Side-chain preferences in a nanobody designed against a clostridial pentapeptide repeat protein

The site on this pentapeptide repeat-containing protein from Clostridium posed a problem of mixed chemistry. Its loops and an adjoining helix place hydrophobic side chains among acidic and basic ones, so a binder has to cover the nonpolar patches without burying a charge that lacks a partner.

Target sequence: MSGVKEELKYIENAIYNKKVADNVNLVGAEVTFRDFSTLMIDRLNAESANFKASIFDEASFNDCSFENTNFQSCSLKCIHAVDSNFKNTNFKDANLKGGKIFISFGTKACFDDADLSGVQLDDFSLIEASFKNASLINVNVVDSNFQKADFQGANFFNASFNEVDFCGANLIGVNLEGATFKNCNFEEVIIEPERRKILDK

Starting nanobody (VHH): EVQLVESGGGLVQPGGSLRLSCAASGGTFVFDSVGWFRQAPGKEREFVAAIFVRRGFTAYADSVKGRFTISADNSKNTAYLQMNSLKPEDTAVYYCAKVNLIGKLDWGQGTLVTVSS

The predicted pose of the binder on its target:
Amino acid sequence: MSGVKEELKYIENAIYNKKVADNVNLVGAEVTFRDFSTLMIDRLNAESANFKASIFDEASFNDCSFENTNFQSCSLKCIHAVDSNFKNTNFKDANLKGGKIFISFGTKACFDDADLSGVQLDDFSLIEASFKNASLINVNVVDSNFQKADFQGANFFNASFNEVDFCGANLIGVNLEGATFKNCNFEEVIIEPERRKILDK
Amino acid sequence: EVQLVESGGGLVQPGGSLRLSCAASGGTFVFDSVGWFRQAPGKEREFVAAIFVRRGFTAYADSVKGRFTISADNSKNTAYLQMNSLKPEDTAVYYCAKVNLIGKLDWGQGTLVTVSS
């Protein structure tokens, strides 16, 4: 508890002074309903931290770990994450609109009911991730892995996917209007039979 | 500096309802986010609900989802927590909080809610 208070003071100072925070430990920290807008941070370890209902708008994360971290109902608009670990991260009901996530891993991450509108993903592994009822309107996804991901009820309106692996993914109920797919793998994809042809265009 | 004052606490039977108010004075309350927290005897203060007024969304602790509703009335500089289907486990001092300009929380003094048969 005392170490968390000191780490939070360091972060607050970094935000106020527009400096990059570095090498911060928030493992298991309880940090709900806080404002971290514009945080620039390298090497944050937030494994199992609880950030529920916090704001990270325009934050920048490099080489951070969010394994098992709770971002439920957070605002993460326009974040930029690079080389970061999102394994088992909970983004349920989160707003990630306009974010950018590159060179990252998110096996079994949960984006159920999240707003990912306008997000850019490049080189992001999301094997077995969940996107039930998520908004992926206008997303741009390149060189990414969605094997066995669950998109049931998600919205792909005007989404663009290039070099994306959907092998075994669940696309039942997905809005595919305006979505484009180039060089994507749909082997074993689960979709309404009458809609399969949409993926072939 | 903004001062937050909670009201509306009291004694209620299980299954009953209460509406808590969080009024702001000494500044502008209406333009930001408001959170509700509670602290039961012998326990740490815990998150209950939040409203992000300008962002247009709300968040709830799993234990209160479906039973509690947070709202704000900008014309009155007041936020509300409607608590329905109350349980003995909801007994606590309830605090409202506001995020200030440097990301810290400003707290009210609390209002007691007791749910007892």
């Amino acid at each position: 508890m005392s170490g968390v208070k000191e780490e939070l003071k360091y972060i607050e100072n970094a935000i106020y002074n527009k400096k990059v925070a570095d090498n911060v430990n928030l493992v298991g920290a309880e940090v709900t309903f806080r404002d971290f807008s514009t945080l620039m941070i390298d090497r944050l370890n937030a494994e199992s931290a609880n950030f529920k209902a916090s704001i990270f708008d325009e934050a920048s994360f490099n080489d951070c770990s969010f394994e098992n971290t709770n971002f439920q109902s957070c605002s993460l608009k326009c974040i930029h994450a690079v080389d970061s670990n999102f394994k088992n991260t909970n983004f349920k009901d989160a707003n990630l609109k306009g974010g950018k996530i590159f060179i990252s891993f998110g096996t079994k991450a949960c984006f159920d009911d999240a707003d990912l509108s306008g997000v850019q993903l490049d080189d992001f592994s999301l094997i077995e991730a969940s996107f039930k009822n998520a908004s992926l309107i206008n997303v741009n996804v390149v060189d990414s892995n969605f094997q066995k991901a669950d998109f049931q009820g998600a919205n792909f309106f005007n989404a663009s996917f290039n070099e994306v692996d959907f092998c075994g993914a669940n696309l039942i109920g997905v809005n595919l209007e305006g979505a484009t797919f180039k060089n994507c793998n749909f082997e074993e994809v689960i979709i309404e039979p009458e809609r399969r042809k949409i993926l072939d265009k | 500096e903004v001062q937050l004052v909670e009201s509306g606490g009291g004694l209620v039977q299980p299954g009953g309802s209460l509406r808590l108010s969080c009024a702001a004075s000494g500044g502008t309350f209406v333009f930001d986010s408001v959170g509700w927290f509670r602290q039961a005897p012998g326990k740490e203060r815990e998150f209950v609900a939040a409203i992000f007024v300008r962002r247009g969304f709300t968040a709830y602790a799993d234990s209160v989802k479906g039973r509690f509703t947070i709202s704000a009335d900008n014309s009155k500089n007041t936020a509300y927590l409607q608590m329905n289907s109350l349980k003995p486990e909801d007994t606590a001092v309830y605090y409202c909080a506001k995020v200030n300009l440097i990301g810290k929380l400003d707290w009210g003094q609390g209002t007691l809610v007791t749910v007892s048969s």

All structures were computed, and each sequence change was judged from the modelled interface, with nothing measured. Residues are numbered sequentially along each chain, not by an antibody scheme, and all mutations are in the binder.

The starting nanobody surrounded target F33 with its S33, F37, F47, A50, F52, V99 and L105. Its CDR2 reached target I55 and S75, while framework D62 and K65 formed salt bridges with target K52 and D93, respectively.

Round 1. G35L/L105R ranked worse than the starting design. Binder G35 in CDR1 had grazed target F33, and L105 in CDR3 had packed against target F33 and R34. The variant could not be placed reliably. Leucine may have crowded the phenyl ring, or the new arginine may have repelled target R34.

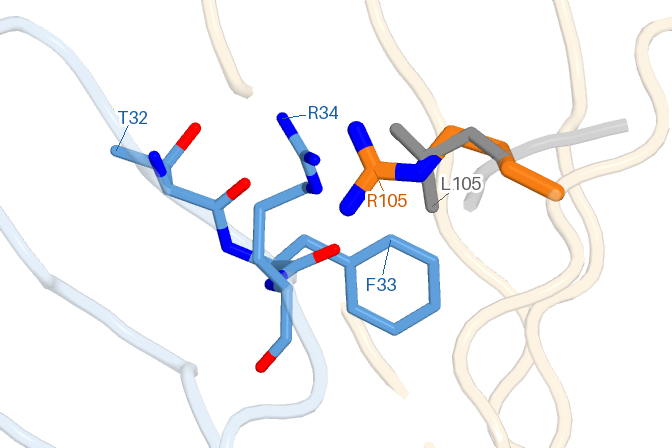
L105R laid onto the earlier pose near target T32, F33 and R34, with the old side chain gray, the new one orange and target residues blue. These views use one predicted model apiece and draw its polar contacts as dashes; only those that persist from model to model count as bonds in the text.

Round 2. The CDR3 mutations V99A/N100S/L105E also ranked worse, leaving the starting design in place. Binder V99 had rested on target F33 and D35, L105 on target F33 and R34, and N100 had no lasting contact. Trimming nonpolar cover from F33 may have been costly, but with no dependable pose the cause remained open.

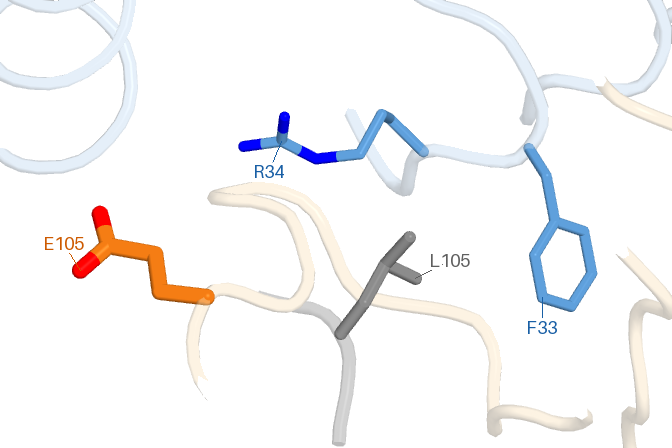
L105E laid onto the earlier pose beside target F33 and R34.

Round 3. F57K/G103S was predicted to bind far worse and had no well-defined pose. In CDR2, binder F57 had lain against target S75, while G103 in CDR3 had brushed target E12, R34 and D35. Either the loss of the aromatic ring or a less flexible loop could have been responsible.

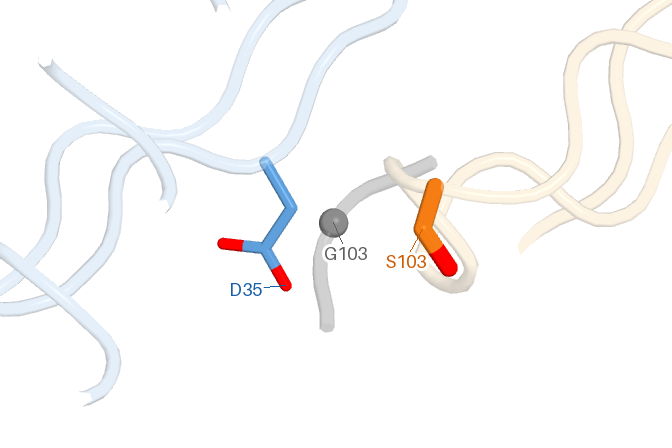
G103S laid onto the earlier pose near target D35.

Round 4. L101G/I102L/L105E, all in CDR3, ranked far better and became the best design so far. Binder I102 had only skimmed target E12 and Y16, whereas L102 packed against target I11, E12, R34 and F36. Binder E105 kept the leucine's packing on target F33 and R34 and added a salt bridge to R34. Binder G101 lightly touched target E12 and R34, where L101 had made no steady contact. Elsewhere, binder F52 and V99 gained packing on target R34, binder R55 lost a salt bridge to target D57, and binder D62 neared the like-charged target D93.

Glycine plausibly let the loop seat the leucine and pair the charges, though no mutation was isolated. L105E had also appeared in round 2, so it did not guarantee a gain.

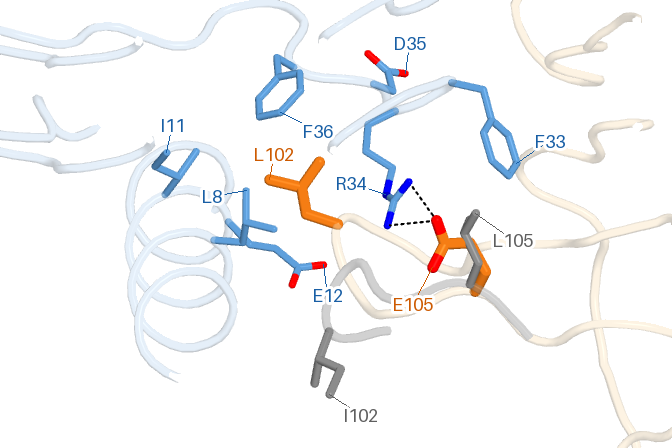
I102L/L105E, with the old binder laid onto the new pose, among target I11, E12, F33, R34 and F36.

Round 5. With S33Y/R55G, the design ranked far worse than the best so far and lost a credible pose. Binder S33 in CDR1 had packed on target F33 and hydrogen-bonded to its backbone. Binder R55 in CDR2 had by now paired with target D35, hydrogen-bonded to target S37 and packed on target I55. Glycine could supply none of this, and tyrosine may have been too large for the serine's place.

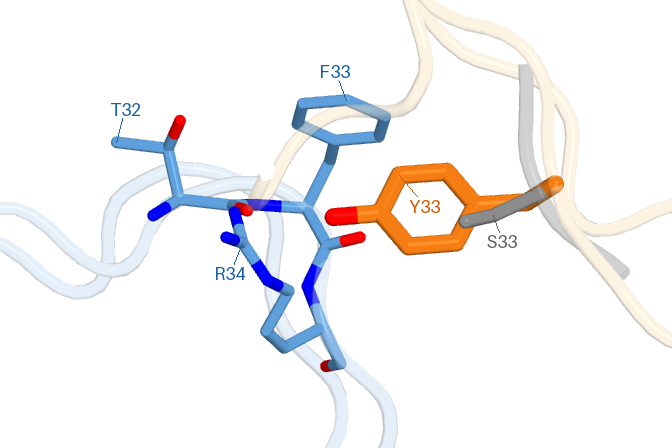
S33Y laid onto the earlier pose near target T32, F33 and R34.

Round 6. S33G/V53P ranked about the same and was not carried forward. Binder G33 gave up the serine's contacts with target F33, and L102 lost its packing on target R34. Position 53 in CDR2 made no steady contact as valine or proline. The serine's hydrogen bond therefore seemed dispensable, unless proline offset its loss.

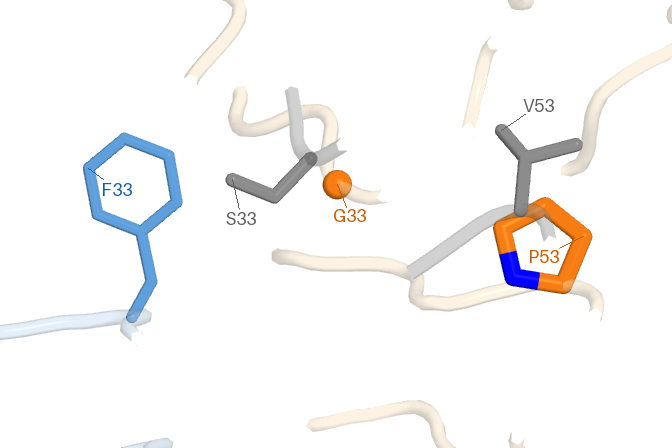
S33G/V53P, shown with target F33.

Round 7. F57M/L102F was predicted to bind far worse. Binder F57 had covered target I55 and S75, and L102 had fitted against target I11, E12, R34 and F36. Both replacements were hydrophobic, yet no reliable pose emerged, suggesting that shape mattered at one or both positions.

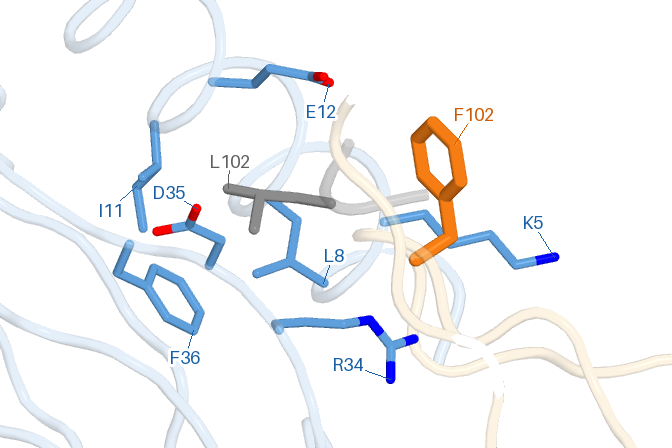
L102F laid onto the earlier pose near target L8, I11, E12, R34 and F36.

Round 8. V30S/V99A ranked better and was kept as the best design so far. Binder position 30 in CDR1 had no steady contact before or after, and A99 packed on target F33 and R34 as valine had. Binder G101 and K104 gained backbone hydrogen bonds to target R34, while L102 and E105 lost packing on it. The smaller alanine may have let CDR3 settle around the arginine. That effect would depend on context, since V99A was also part of the poorer round 2 variant, and V30S may have contributed.

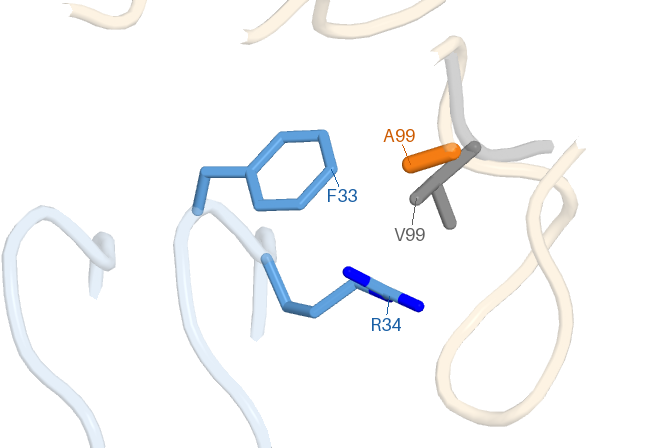
V99A beside target F33 and R34.

Round 9. F52K/A59H/A99Y ranked far worse, with no trustworthy placement on the target. In CDR2, binder F52 had spanned target F33, R34, D35 and I55, and A59 had packed on target A53. Binder A99 had sat against target F33 and R34. Lysine removed a central ring and brought positive charge near that arginine, while histidine and tyrosine probably crowded spaces suited to alanine.

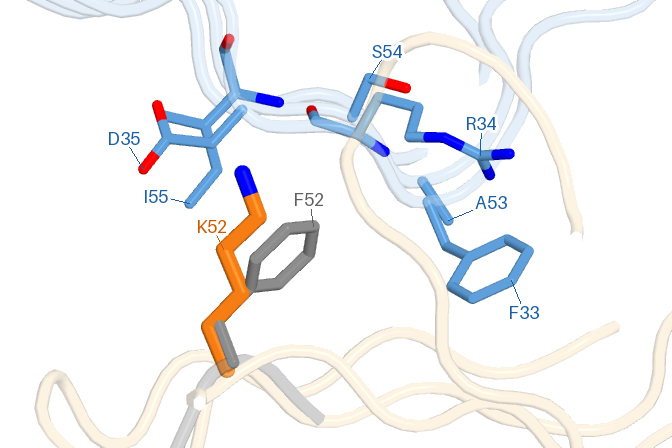
F52K laid onto the earlier pose among target F33, R34, D35 and I55.

Round 10. R55K/A99P/L102W was predicted to bind far worse. Binder K55 and P99 preserved their predecessors' contacts, and E105 gained packing on target F33. Binder L102, however, had packed on target L8, I11, E12 and F36 and made a backbone hydrogen bond to target R34, whereas W102 only grazed target K5, K9 and E12. Binder G101 also lost its hydrogen bond to target R34. A tryptophan too large for the leucine's niche was the likeliest explanation, although proline could also have distorted the loop.

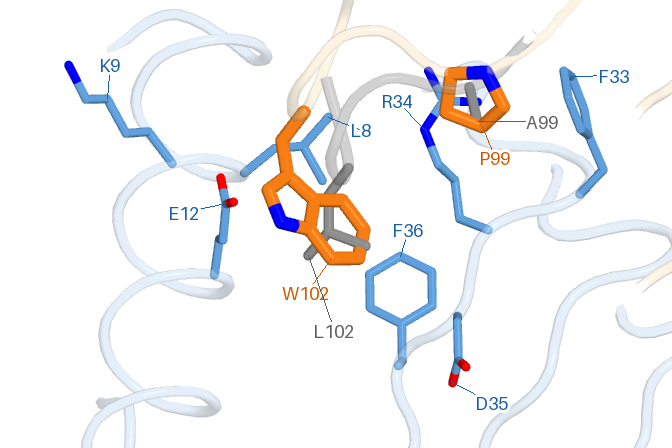
L102W/A99P near target L8, K9, E12, F33, R34 and F36.

Round 11. The CDR2 pair A50S/F52Y ranked far worse. Binder S50, like alanine, lightly touched target F33 and A53. Binder Y52 retained the ring's packing and added hydrogen bonds to the backbone of target F33 and R34. These contacts did not explain the drop. One possibility is that burying the new hydroxyl groups cost more than the bonds returned.

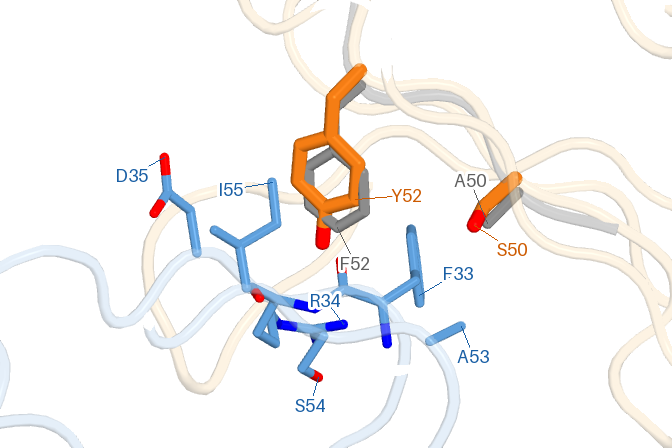
F52Y/A50S near target F33, R34, D35, A53 and I55.

Round 12. F29I/S33G, both in CDR1, ranked better and became the best design so far. Binder position 29 made no steady contact in either form, and G33 exchanged the serine's hydrogen bond to the backbone of target F33 for a faint touch. The contacts offered no clear reason for the gain. S33G had been part of a neutral pair in round 6, so neither mutation could be credited alone.

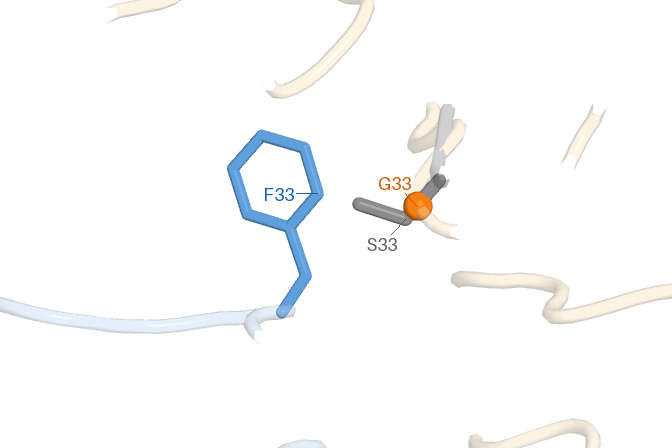
S33G beside target F33.

Round 13. A99Y/E105F was predicted to bind far worse and could not be positioned with confidence. Phenylalanine removed the charge that binder E105 had paired with target R34. Tyrosine, as in round 9, may have overfilled the space that binder A99 occupied against target F33 and R34.

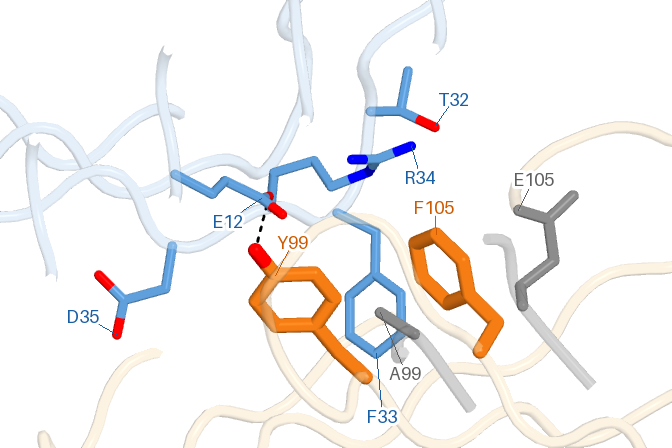
A99Y/E105F near target E12, F33, R34 and D35.

Round 14. For G35S/L102F, the ranking was far worse and the pose uncertain. Binder G35 had made only slight contact with target F33, while L102 had nestled among target L8, I11, E12 and F36. Together with rounds 7 and 10, this suggested that aromatic rings fit position 102 poorly, though each came with other mutations.

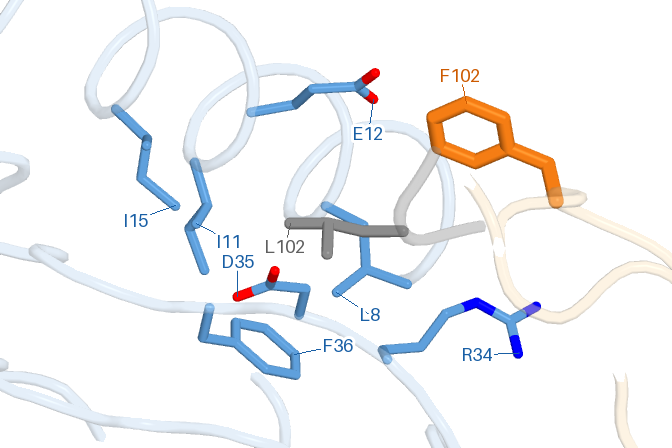
L102F laid onto the earlier pose near target L8, I11, E12, I15 and F36.

Round 15. A59S/A97Y/G103F ranked far worse. In CDR3, binder F103 packed on target K5, L8, K9 and E12, where glycine had scarcely touched, and Y97 packed on target F33 as alanine had. Binder S59 loosened the contact with target A53. Binder A50 gained packing on target F33, but framework F37 and F47 lost theirs on target F33 and K52, respectively. The added bulk may have pushed the framework away.

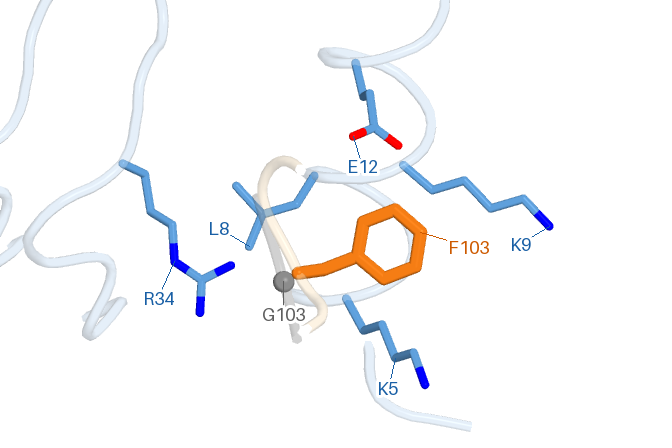
G103F against target K5, L8, K9 and E12.

Round 16. A50E/G101Y was predicted to bind far worse, and no convincing pose was found. Binder A50 had lain near the nonpolar target F33 and A53, an unpromising setting for a carboxylate. Binder G101 had made a backbone hydrogen bond to target R34, perhaps in a conformation that tyrosine could not adopt.

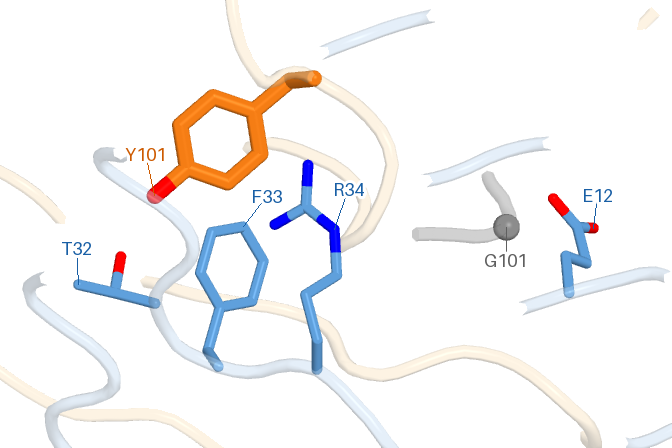
G101Y laid onto the earlier pose near target E12, F33 and R34.

Round 17. F52M/G101K ranked far worse and lacked a settled pose. Methionine may have covered target F33, R34, D35 and I55 less well than the flat ring of binder F52. Lysine replaced the glycine that had hydrogen-bonded to target R34, adding both bulk and like charge.

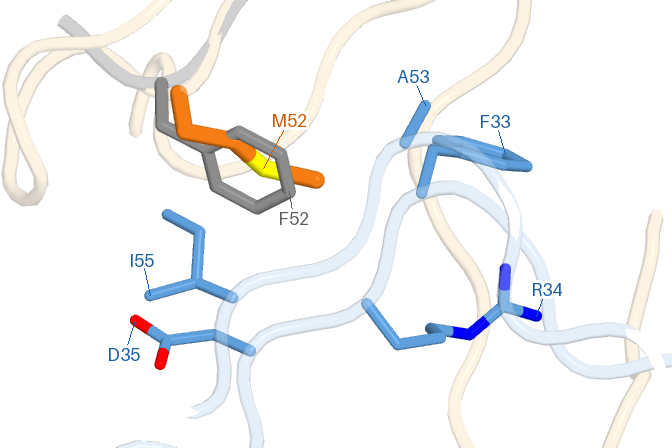
F52M laid onto the earlier pose among target F33, R34, D35 and I55.

Round 18. G101L/E105F was predicted to bind far worse, again without a dependable pose. It altered two binder residues that had held target R34, G101 through a backbone hydrogen bond and E105 through a salt bridge. Nonpolar bulk at both positions probably left the arginine poorly satisfied.

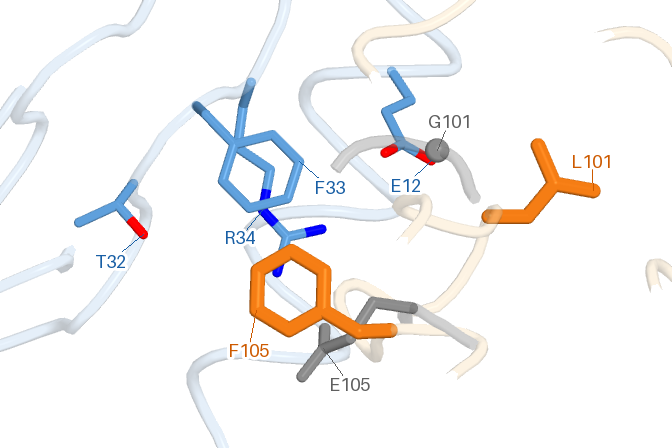
G101L/E105F near target E12, F33 and R34.

The best design overall came from round 12 and carried F29I/V30S/S33G/V99A/L101G/I102L/L105E. It ranked far better than the start, and its interface was predicted with confidence.

Final sequence: EVQLVESGGGLVQPGGSLRLSCAASGGTISFDGVGWFRQAPGKEREFVAAIFVRRGFTAYADSVKGRFTISADNSKNTAYLQMNSLKPEDTAVYYCAKANGLGKEDWGQGTLVTVSS

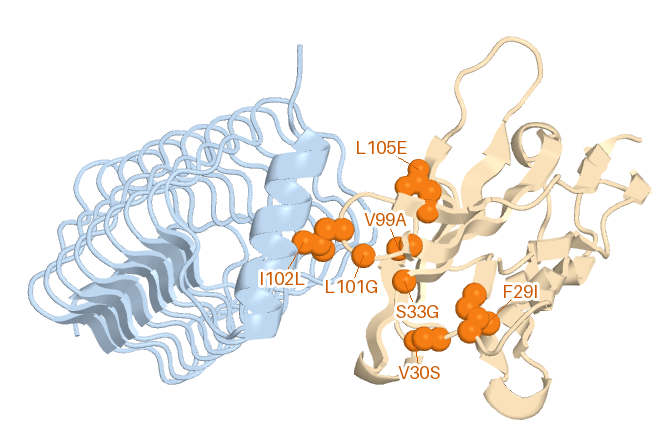
The final complex, with the target pale blue, the binder pale orange and side chains that differ from the start as orange spheres.

The predictions favored an interface centered on target F33 and R34, although mutations always came in groups and preferences at single positions remain inferences. Target F33 was best covered by binder phenylalanines at 37 and 52 and alanines at 97 and 99. Target R34 was matched by an acidic side chain at binder 105 and backbone hydrogen bonds from G101, L102 and K104. Leucine at 102 suited the niche formed by target L8, I11, E12 and F36. Around this core, binder R55 and K65 supplied positive charges for target D35 and D93, while binder F47, F57 and A59 gave nonpolar cover around target A53.

The predictions disfavored aromatic bulk at binder 97, 99 and 102, replacement of the glycines at 35, 101 and 103, polar groups at 50 and 59, and loss of F52, F57 or the charge at 105. They favored small residues that let CDR3 lie close to target R34, with larger side chains only where the target offered a matching shape or charge.